Biochemist: The target is the C-terminal domain-containing protein of the microcin J25-processing McjB family, from Actinomycetes.

Its sequence: MTGPRVVPDRITLPPHRRVLPLLAVAAATVLTRLPPKHLCSILEHLRRNARPATVDQAAAARRAVVAVSLRCAGEGCLPRSVAAALLCRLHGTWPTWRTGVRTHPFAAHAWIEAHGQVIDEIHPAGTFTPMLTVAPERSSTKDRSVNSLTHNTVPPWGRT

The starting 80-residue minibinder: MSDEEEEELYKRFKKYLAKKEGISESEAEKYFEIVYRYLSAALSSEEDDDDDDDDEAEELVMILMVALFEFAAAQSAAAA

The predicted pose of the binder on its target:
């Protein structure tokens, strides 16, 4: 048995088919220049009528973003998280999008979650205190006939 | 995501863009090729400032970003 051939794992799709992740990153880059309140409002508009993303859907979107952008693969957590949410939205879903802070030492971060799981981040859950959250409006577990919709704010600790 | 889901999404967006811009799907495909090449170069270097004549590519990027945003929001309107 000869040694394995080095076969690049770059069996590429037609280049123009990858234009959607690139556009999502470009759009996220523009959107993330907005003040946080405006960005949050735009994301709240976009999430409407979207189903909650599964963990697999959110992870796939995040991987697609990282695959096309060096900044999103590295330090660009805000455009990464927004681009990933946009890609989910294109598929009819929405992850929970969050920004948050850690105070010792201070750092700001942005990430996505699905079904209570932080997606592909190196930090443990709870490392950052959420400051802004845009979650799906609908949950498959939250039937509209259940009228506990007004009793919870997500996240519950943000109430004082 | 399956190849089938990605291909269907691409086809739907292409059709949406063509209708929005009043162009053929063949012309929309050309827009995608131009924008793909431009953004691939720009995003792989993260701040590619080469001296290409990019005014057309930059305009197409803006057109496609607006279309992408609107398309994404419209898909939530399956009941609208």
């Amino acid at each position: 048995m000869t040694g394995p051939r080095v076969v690049p794992d770059r069996i590429t799709l037609p280049p123009h088919r990858r234009v959607l992740p690139l556009l999502a990153v470009a759009a996220a880059t523009v959107l993330t220049r907005l003040p946080p309140k405006h960005l949050c409002s735009i994301l709240e508009h976009l999430r409407r009528n979207a189903r909650p993303a599964t963990v697999d859907q959110a992870a796939a979107a995040r991987r697609a973003v990282v695959a096309v952008s060096l900044r999103c693969a590295g330090e660009g957590c805000l455009p990464r998280s927004v681009a990933a949410a946009l890609l989910c939205r294109l598929h009819g879903t929405w992850p929970t999008w969050r920004t948050g802070v850690r105070t010792h030492p201070f750092a700001a971060h942005a990430w996505i979650e699905a079904h209570g799981q932080v997606i592909d981040e190196i930090h443990p859950a709870g490392t950052f205190t959420p400051m802004l959250t845009v979650a799906p409006e609908r949950s498959s577990t939250k039937d509209r006939s259940v009228n506990s919709l007004t009793h919870n704010t997500v996240p519950p600790w943000g109430r004082t | 995501m399956s190849d089938e889901e990605e291909e269907e999404l691409y086809k739907r967006f292409k059709k949406y863009l063509a209708k929005k811009e009043g162009i053929s799907e063949s012309e929309a495909e050309k827009y995608f090729e131009i924008v793909y090449r431009y953004l691939s170069a720009a995003l792989s270097s993260e701040e590619d400032d080469d001296d290409d004549d990019d005014d057309e590519a930059e305009e197409l990027v803006m057109i496609l970003m607006v279309a992408l945003f609107e398309f994404a929001a419209a898909q939530s309107a399956a009941a609208a």

Where is the site?

Structural biologist: Mainly on helices. Target Val19, Leu20, Leu22, Leu23, Ala26 and Leu90 form a hydrophobic surface, bordered by His16, Arg18 and Arg89. All structures and effects on binding here are computed, not measured. Each variant is compared with the reference, the best design so far.

Biochemist: How would you classify the L9G/L43V variant?

Structural biologist: Strongly affinity-reducing, by prediction. Binder Leu9 rests against target Leu20, Leu90 and His91, whereas glycine only grazes His91. Binder Val43 loses leucine's packing against target Leu22 and Val25. Both substitutions remove hydrophobic contact, so either could be responsible.

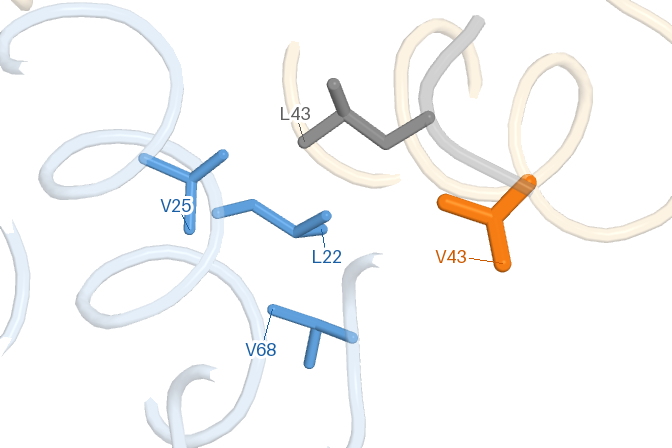
L43V beside target Leu22, Val25 and Val68, with the old side chain gray, the new one orange and target residues blue. Here and below, any dashes link polar atoms that lie close in one sampled model; some don't hold up in repeat predictions, and the text doesn't count them.

Biochemist: Would L43E/A77P outcompete the reference?

Structural biologist: Yes, it is predicted to, and it becomes the reference. Binder residue 43 trades target Leu22 and Val25 for Ser69, a polar neighbor that may suit glutamate. Binder Pro77 meets target Arg51, where alanine has no lasting contact. Neither substitution can take sole credit.

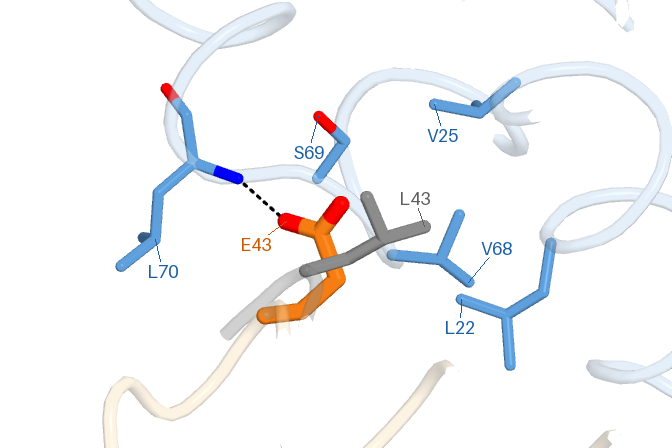
L43E with target Leu22, Val25 and Ser69.

Biochemist: Should L39M/M65Q be avoided?

Structural biologist: Yes, predicted binding drops sharply. Binder residue 39 loses target Leu23. Binder Gln65 hydrogen-bonds to target Ala26's backbone but gives up methionine's contact with Val30. An amide probably suits this greasy patch poorly.

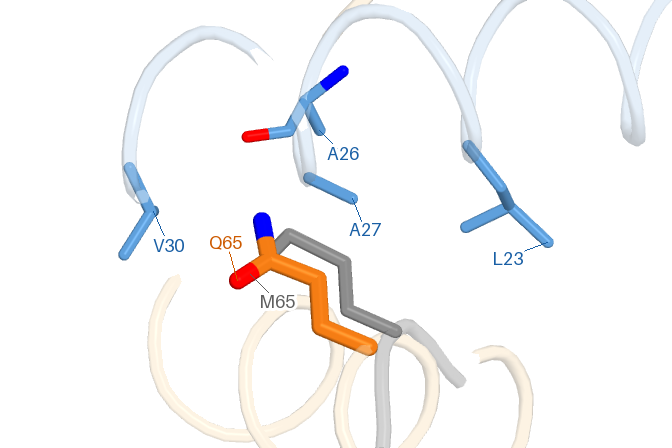
M65Q with target Ala26, Ala27 and Val30.

Biochemist: Should I worry about F71L/A72E?

Structural biologist: Yes, binding is predicted to worsen greatly. Binder Leu71 loses phenylalanine's contact with target Leu90. Binder Glu72 replaces a backbone hydrogen bond to target Arg89 with a salt bridge, and the pose shifts. The charge pair apparently cannot offset the losses.

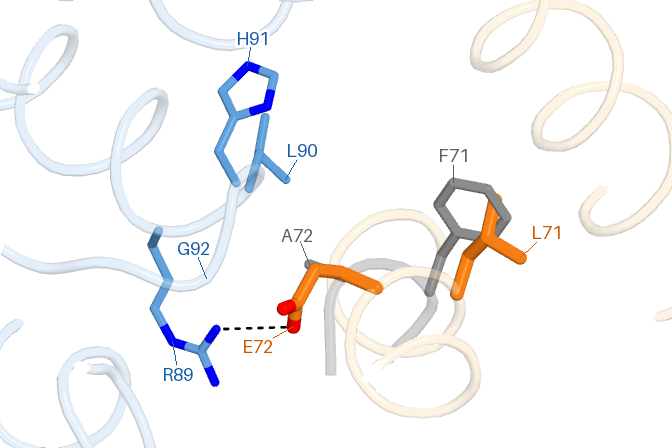
A72E and F71L near target Arg89 and Leu90, with the old binder laid onto the new pose.

Biochemist: Is Q75E/S76Y enhancing, reducing or neutral?

Structural biologist: It greatly reduces computed affinity. Binder residue 75 lets go of target Arg89 and Leu90. Binder Tyr76 adds hydrogen bonds to target Arg89 and His91, but binder Ala73 loses its backbone bond to that arginine.

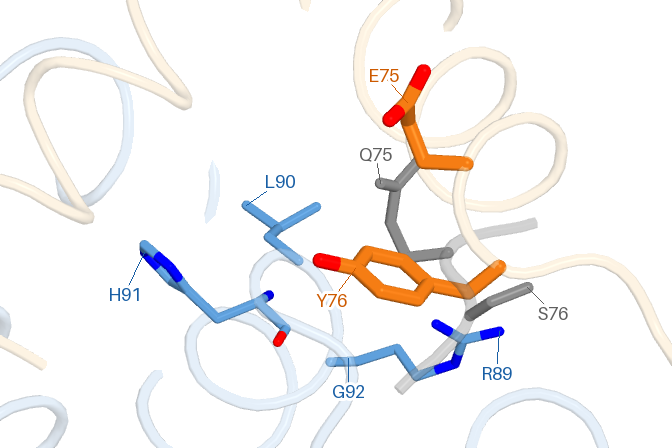
S76Y and Q75E with target Arg89, Leu90 and His91.

Biochemist: Would E29L/L68Y beat the reference?

Structural biologist: No, it is expected to lose badly. Binder Leu68 lies against target Leu23 and Leu90, while Tyr68 meets target Phe106, Ala107 and Ala108 in a different pose. Perhaps the ring cannot fit the original space. Binder residue 29 has little contact to lose.

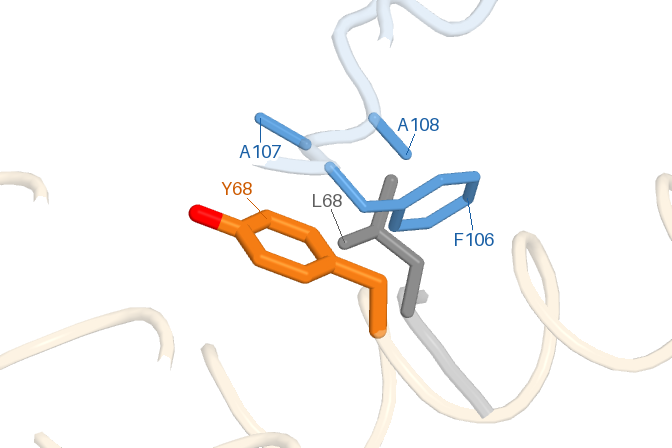
L68Y near target Phe106, Ala107 and Ala108, with the old binder laid onto the new pose.

Biochemist: Should I steer clear of E5I/L39A?

Structural biologist: Yes, modelled binding falls steeply. Binder Ala39 loses leucine's hold on target Leu22, Leu23 and Ala26, and the pose shifts. That seems the likelier cause, since binder residue 5 only brushes target His91 either way.

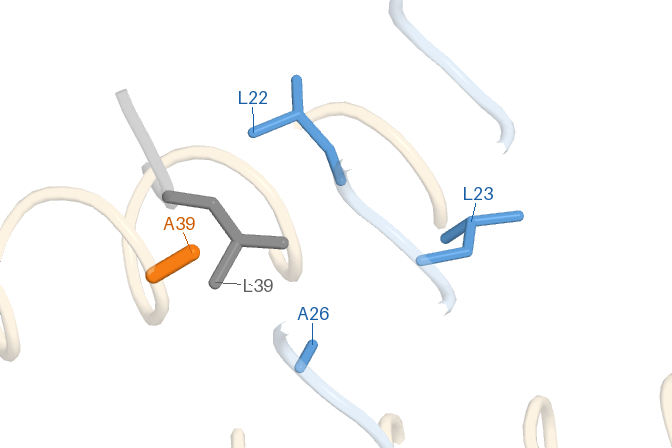
L39A with target Leu22, Leu23 and Ala26.

Biochemist: Is A74V/A79E cause for concern?

Structural biologist: No, predicted binding is about unchanged. Before and after, binder residues 74 and 79 merely skim target Arg89 and Arg51, respectively.

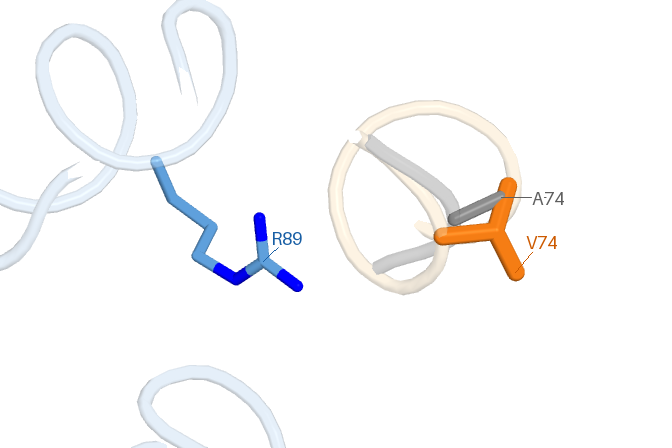
A74V with target Arg89.

Biochemist: Which class does D3W/E33R fall into?

Structural biologist: Neutral, by prediction. Binder Trp3 exchanges aspartate's salt bridge to target Arg17 for packing against target Leu13, while binder Arg33 reaches target His16. Gains and losses may cancel.

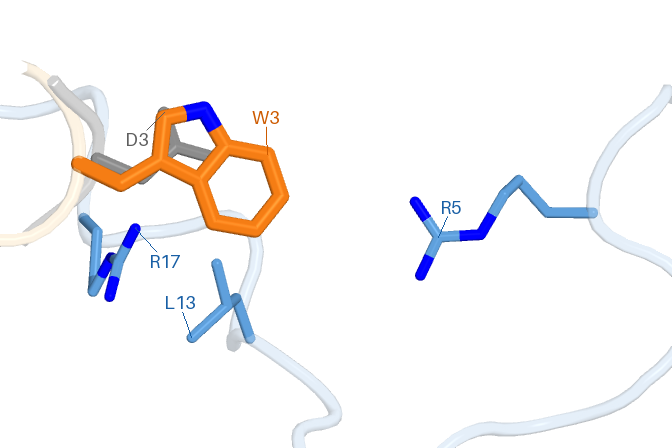
D3W with target Arg5, Leu13 and Arg17.

Biochemist: Would E5K/P77T outcompete the reference?

Structural biologist: Plausibly not; they are modelled as evenly matched. Binder Thr77 keeps target Arg51 and hydrogen-bonds to Asn49's backbone, without evident benefit. Binder Lys5 has no steady partner.

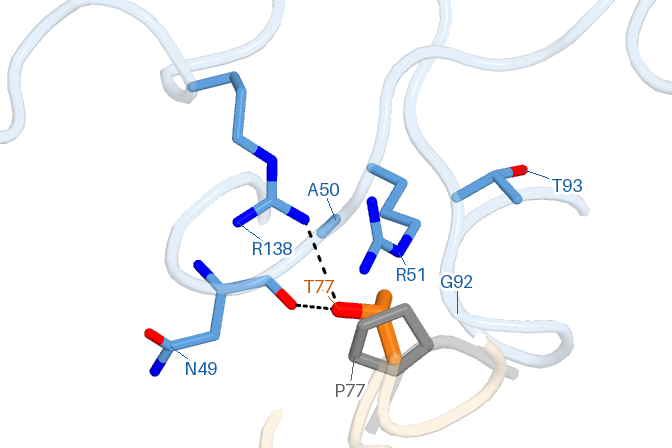
P77T with target Asn49, Ala50, Arg51 and Gly92.

Biochemist: Should R37Y/Q75K be avoided?

Structural biologist: Yes, predicted binding drops. Binder Lys75 bonds to target Leu90's backbone but loses glutamine's packing there and the backbone bond to target Arg89. Binder residue 37 stays off the interface, making position 75 the likelier cause.

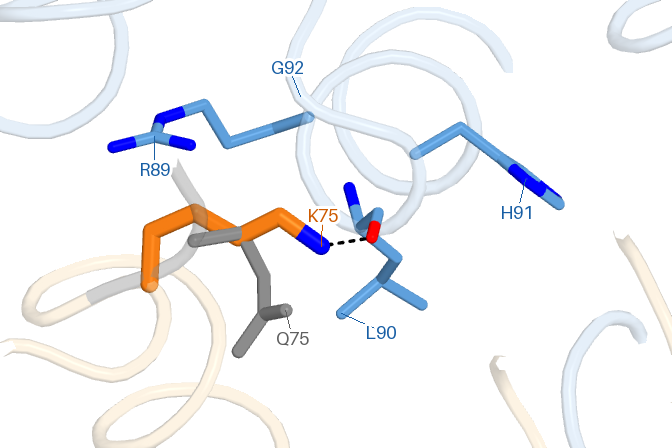
Q75K with target Arg89 and Leu90.

Biochemist: Should E43R/F69Y worry me?

Structural biologist: No, it is predicted to leave binding alone. Binder residue 43 moves from target Ser69 to a hydrogen bond with Val68's backbone, so negative charge seems dispensable there. Binder Tyr69 preserves the aromatic packing against target Ile42 and Leu46.

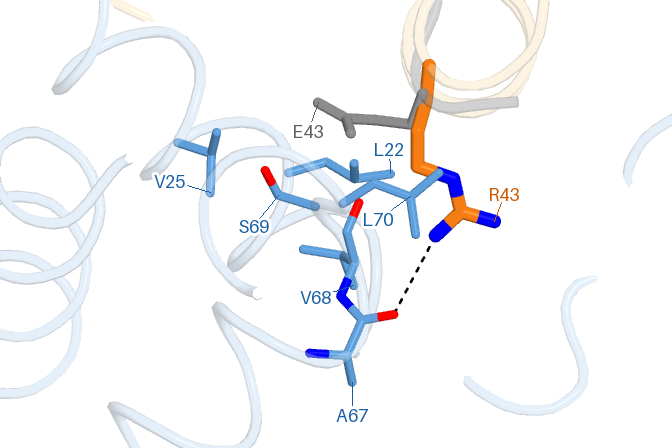
E43R with target Val68 and Ser69.

Biochemist: How would you classify L9F/F69V?

Structural biologist: Strongly affinity-reducing in the predictions, with a shifted pose. Binder Phe9 keeps target Leu20 but loses Leu90 and His91. Binder Val69 leaves target Ile42 and Leu46 for Arg89. Both remain hydrophobic, suggesting that shape matters too.

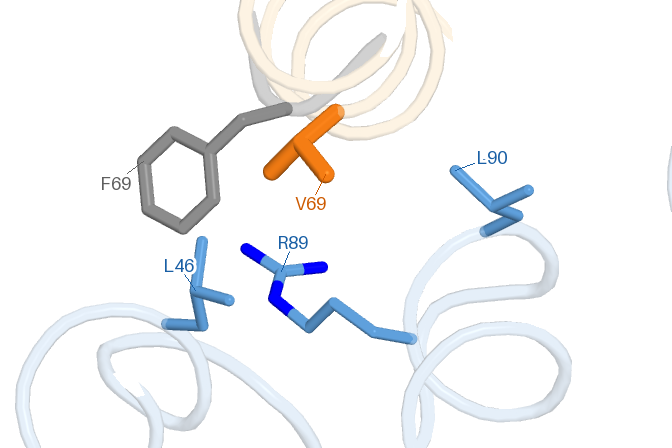
F69V near target Leu46, Arg89 and Leu90, with the old binder laid onto the new pose.

Biochemist: Would Y36D/S40T win against the reference?

Structural biologist: Yes, it is expected to, and it becomes the reference. Binder Tyr36 lies across target Pro15, Arg18, Val19 and Leu22; aspartate keeps Val19 and forms a salt bridge with Arg18. Binder Thr40 hydrogen-bonds to the same arginine, whereas serine only grazes target Leu22. Together they plausibly complement this charged edge.

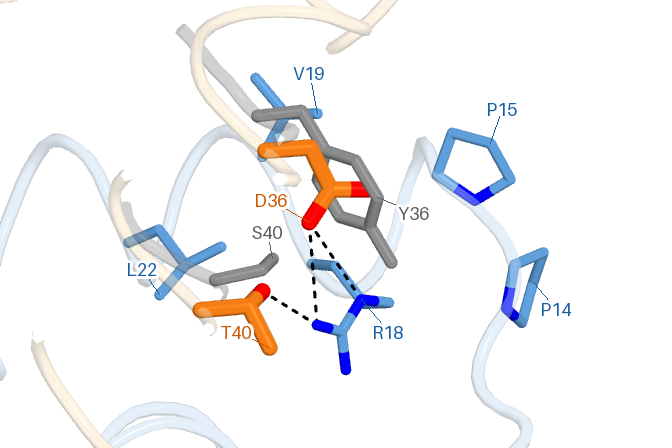
Y36D and S40T with target Arg18, Val19 and Leu22.

Biochemist: Is M1F/M65G one to avoid?

Structural biologist: Yes, computed binding weakens. Binder Phe1 gains packing against target Gln57, Ala60 and His91, but binder Gly65 surrenders methionine's packing against target Ala26, Ala27 and Val30. Glycine may also loosen the helix.

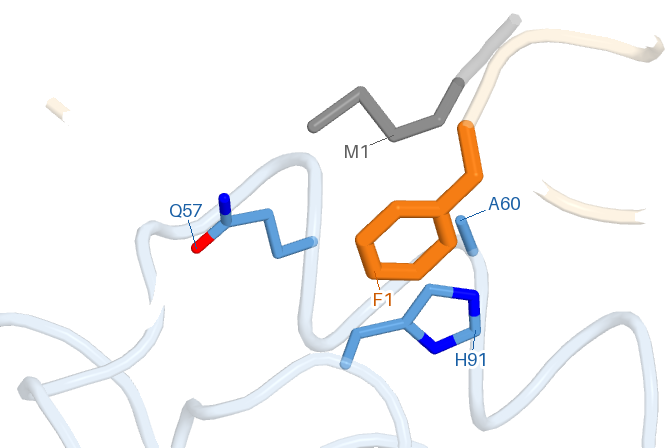
M1F with target Gln57, Ala60 and His91.

Biochemist: Need I worry about S44A/D50I?

Structural biologist: No, predicted binding holds. Binder residue 44 loses only a glancing contact with target Leu70, and binder residue 50 has no lasting contact either way.

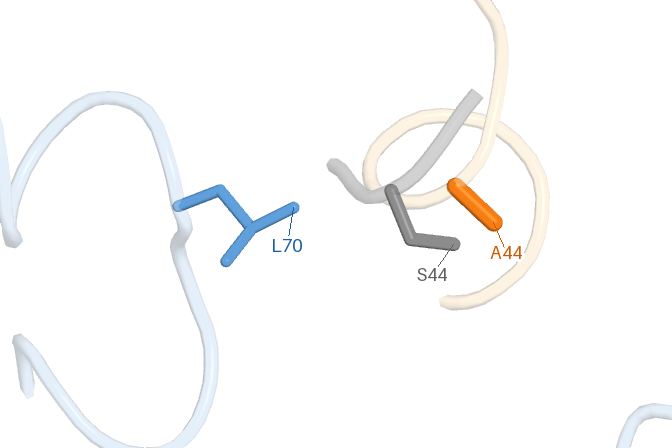
S44A with target Leu70.

Biochemist: Does E7N/F71D enhance, reduce or preserve affinity?

Structural biologist: It greatly reduces predicted affinity. Binder Asn7 retains target His16, but binder Asp71 loses target Leu90, probably because a carboxylate cannot replace a nonpolar ring. The pose shifts, and binder Asp36 loses its salt bridge.

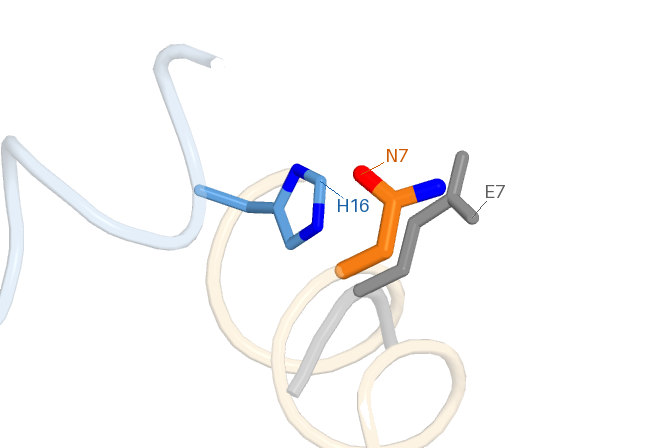
E7N with target His16.

Biochemist: Would K30R/S44A outcompete the reference?

Structural biologist: Plausibly not; the predictions are about level. Binder residue 30 stays clear of the target, and binder residue 44 remains marginal beside target Leu70.

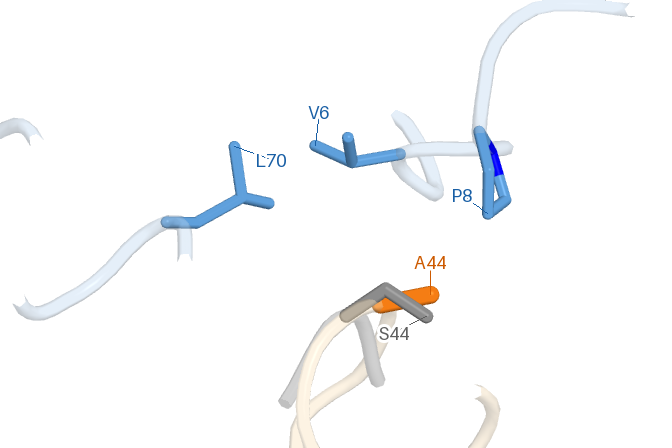
S44A with target Val6, Pro8 and Leu70.

Biochemist: Should D53E/A79D be avoided?

Structural biologist: Not necessarily; it is modelled as neutral. Both are binder loop positions without steady target contact before or after.

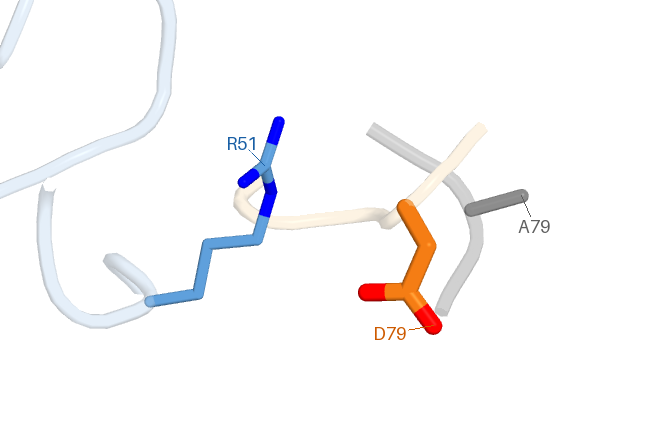
A79D with target Arg51.

Biochemist: Which design is best overall?

Structural biologist: The one carrying L43E, A77P, Y36D and S40T. It is predicted to bind better than the start, with a confidently modelled interface.

Its sequence: MSDEEEEELYKRFKKYLAKKEGISESEAEKYFEIVDRYLTAAESSEEDDDDDDDDEAEELVMILMVALFEFAAAQSPAAA

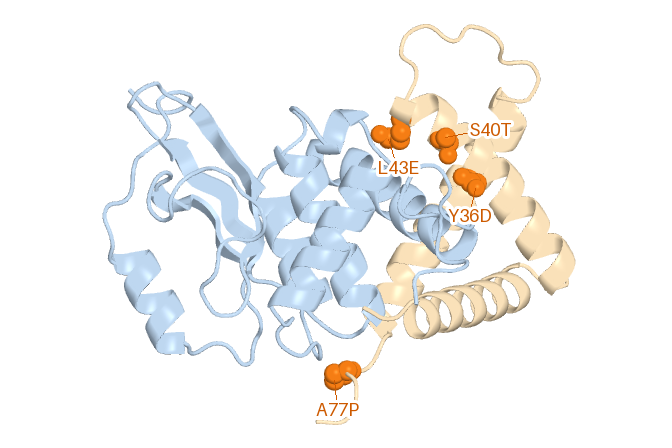
The final complex, target pale blue and binder pale orange, with side chains that differ from the start as orange spheres.

Biochemist: So what does this target want from a binder?

Structural biologist: The predictions favor a closely fitted hydrophobic center, though paired substitutions leave individual roles inferred. That means leucines at binder positions 9, 39 and 68 covering target Leu20, Leu22, Leu23 and Leu90, methionine at binder 65 reaching target Val30, and aromatic rings at binder 69 and 71 against target Leu46 and Leu90, respectively.

At the rim, they favor binder Asp36 and Thr40 at target Arg18, a long polar side chain at binder 43, proline or threonine at binder 77, and binder Ala72 and Gln75 with their backbone bonds to target Arg89. They disfavor shrinking the central side chains, making them polar, putting rings at binder 9 or 68, and placing charges at binder 71, 72 or 75.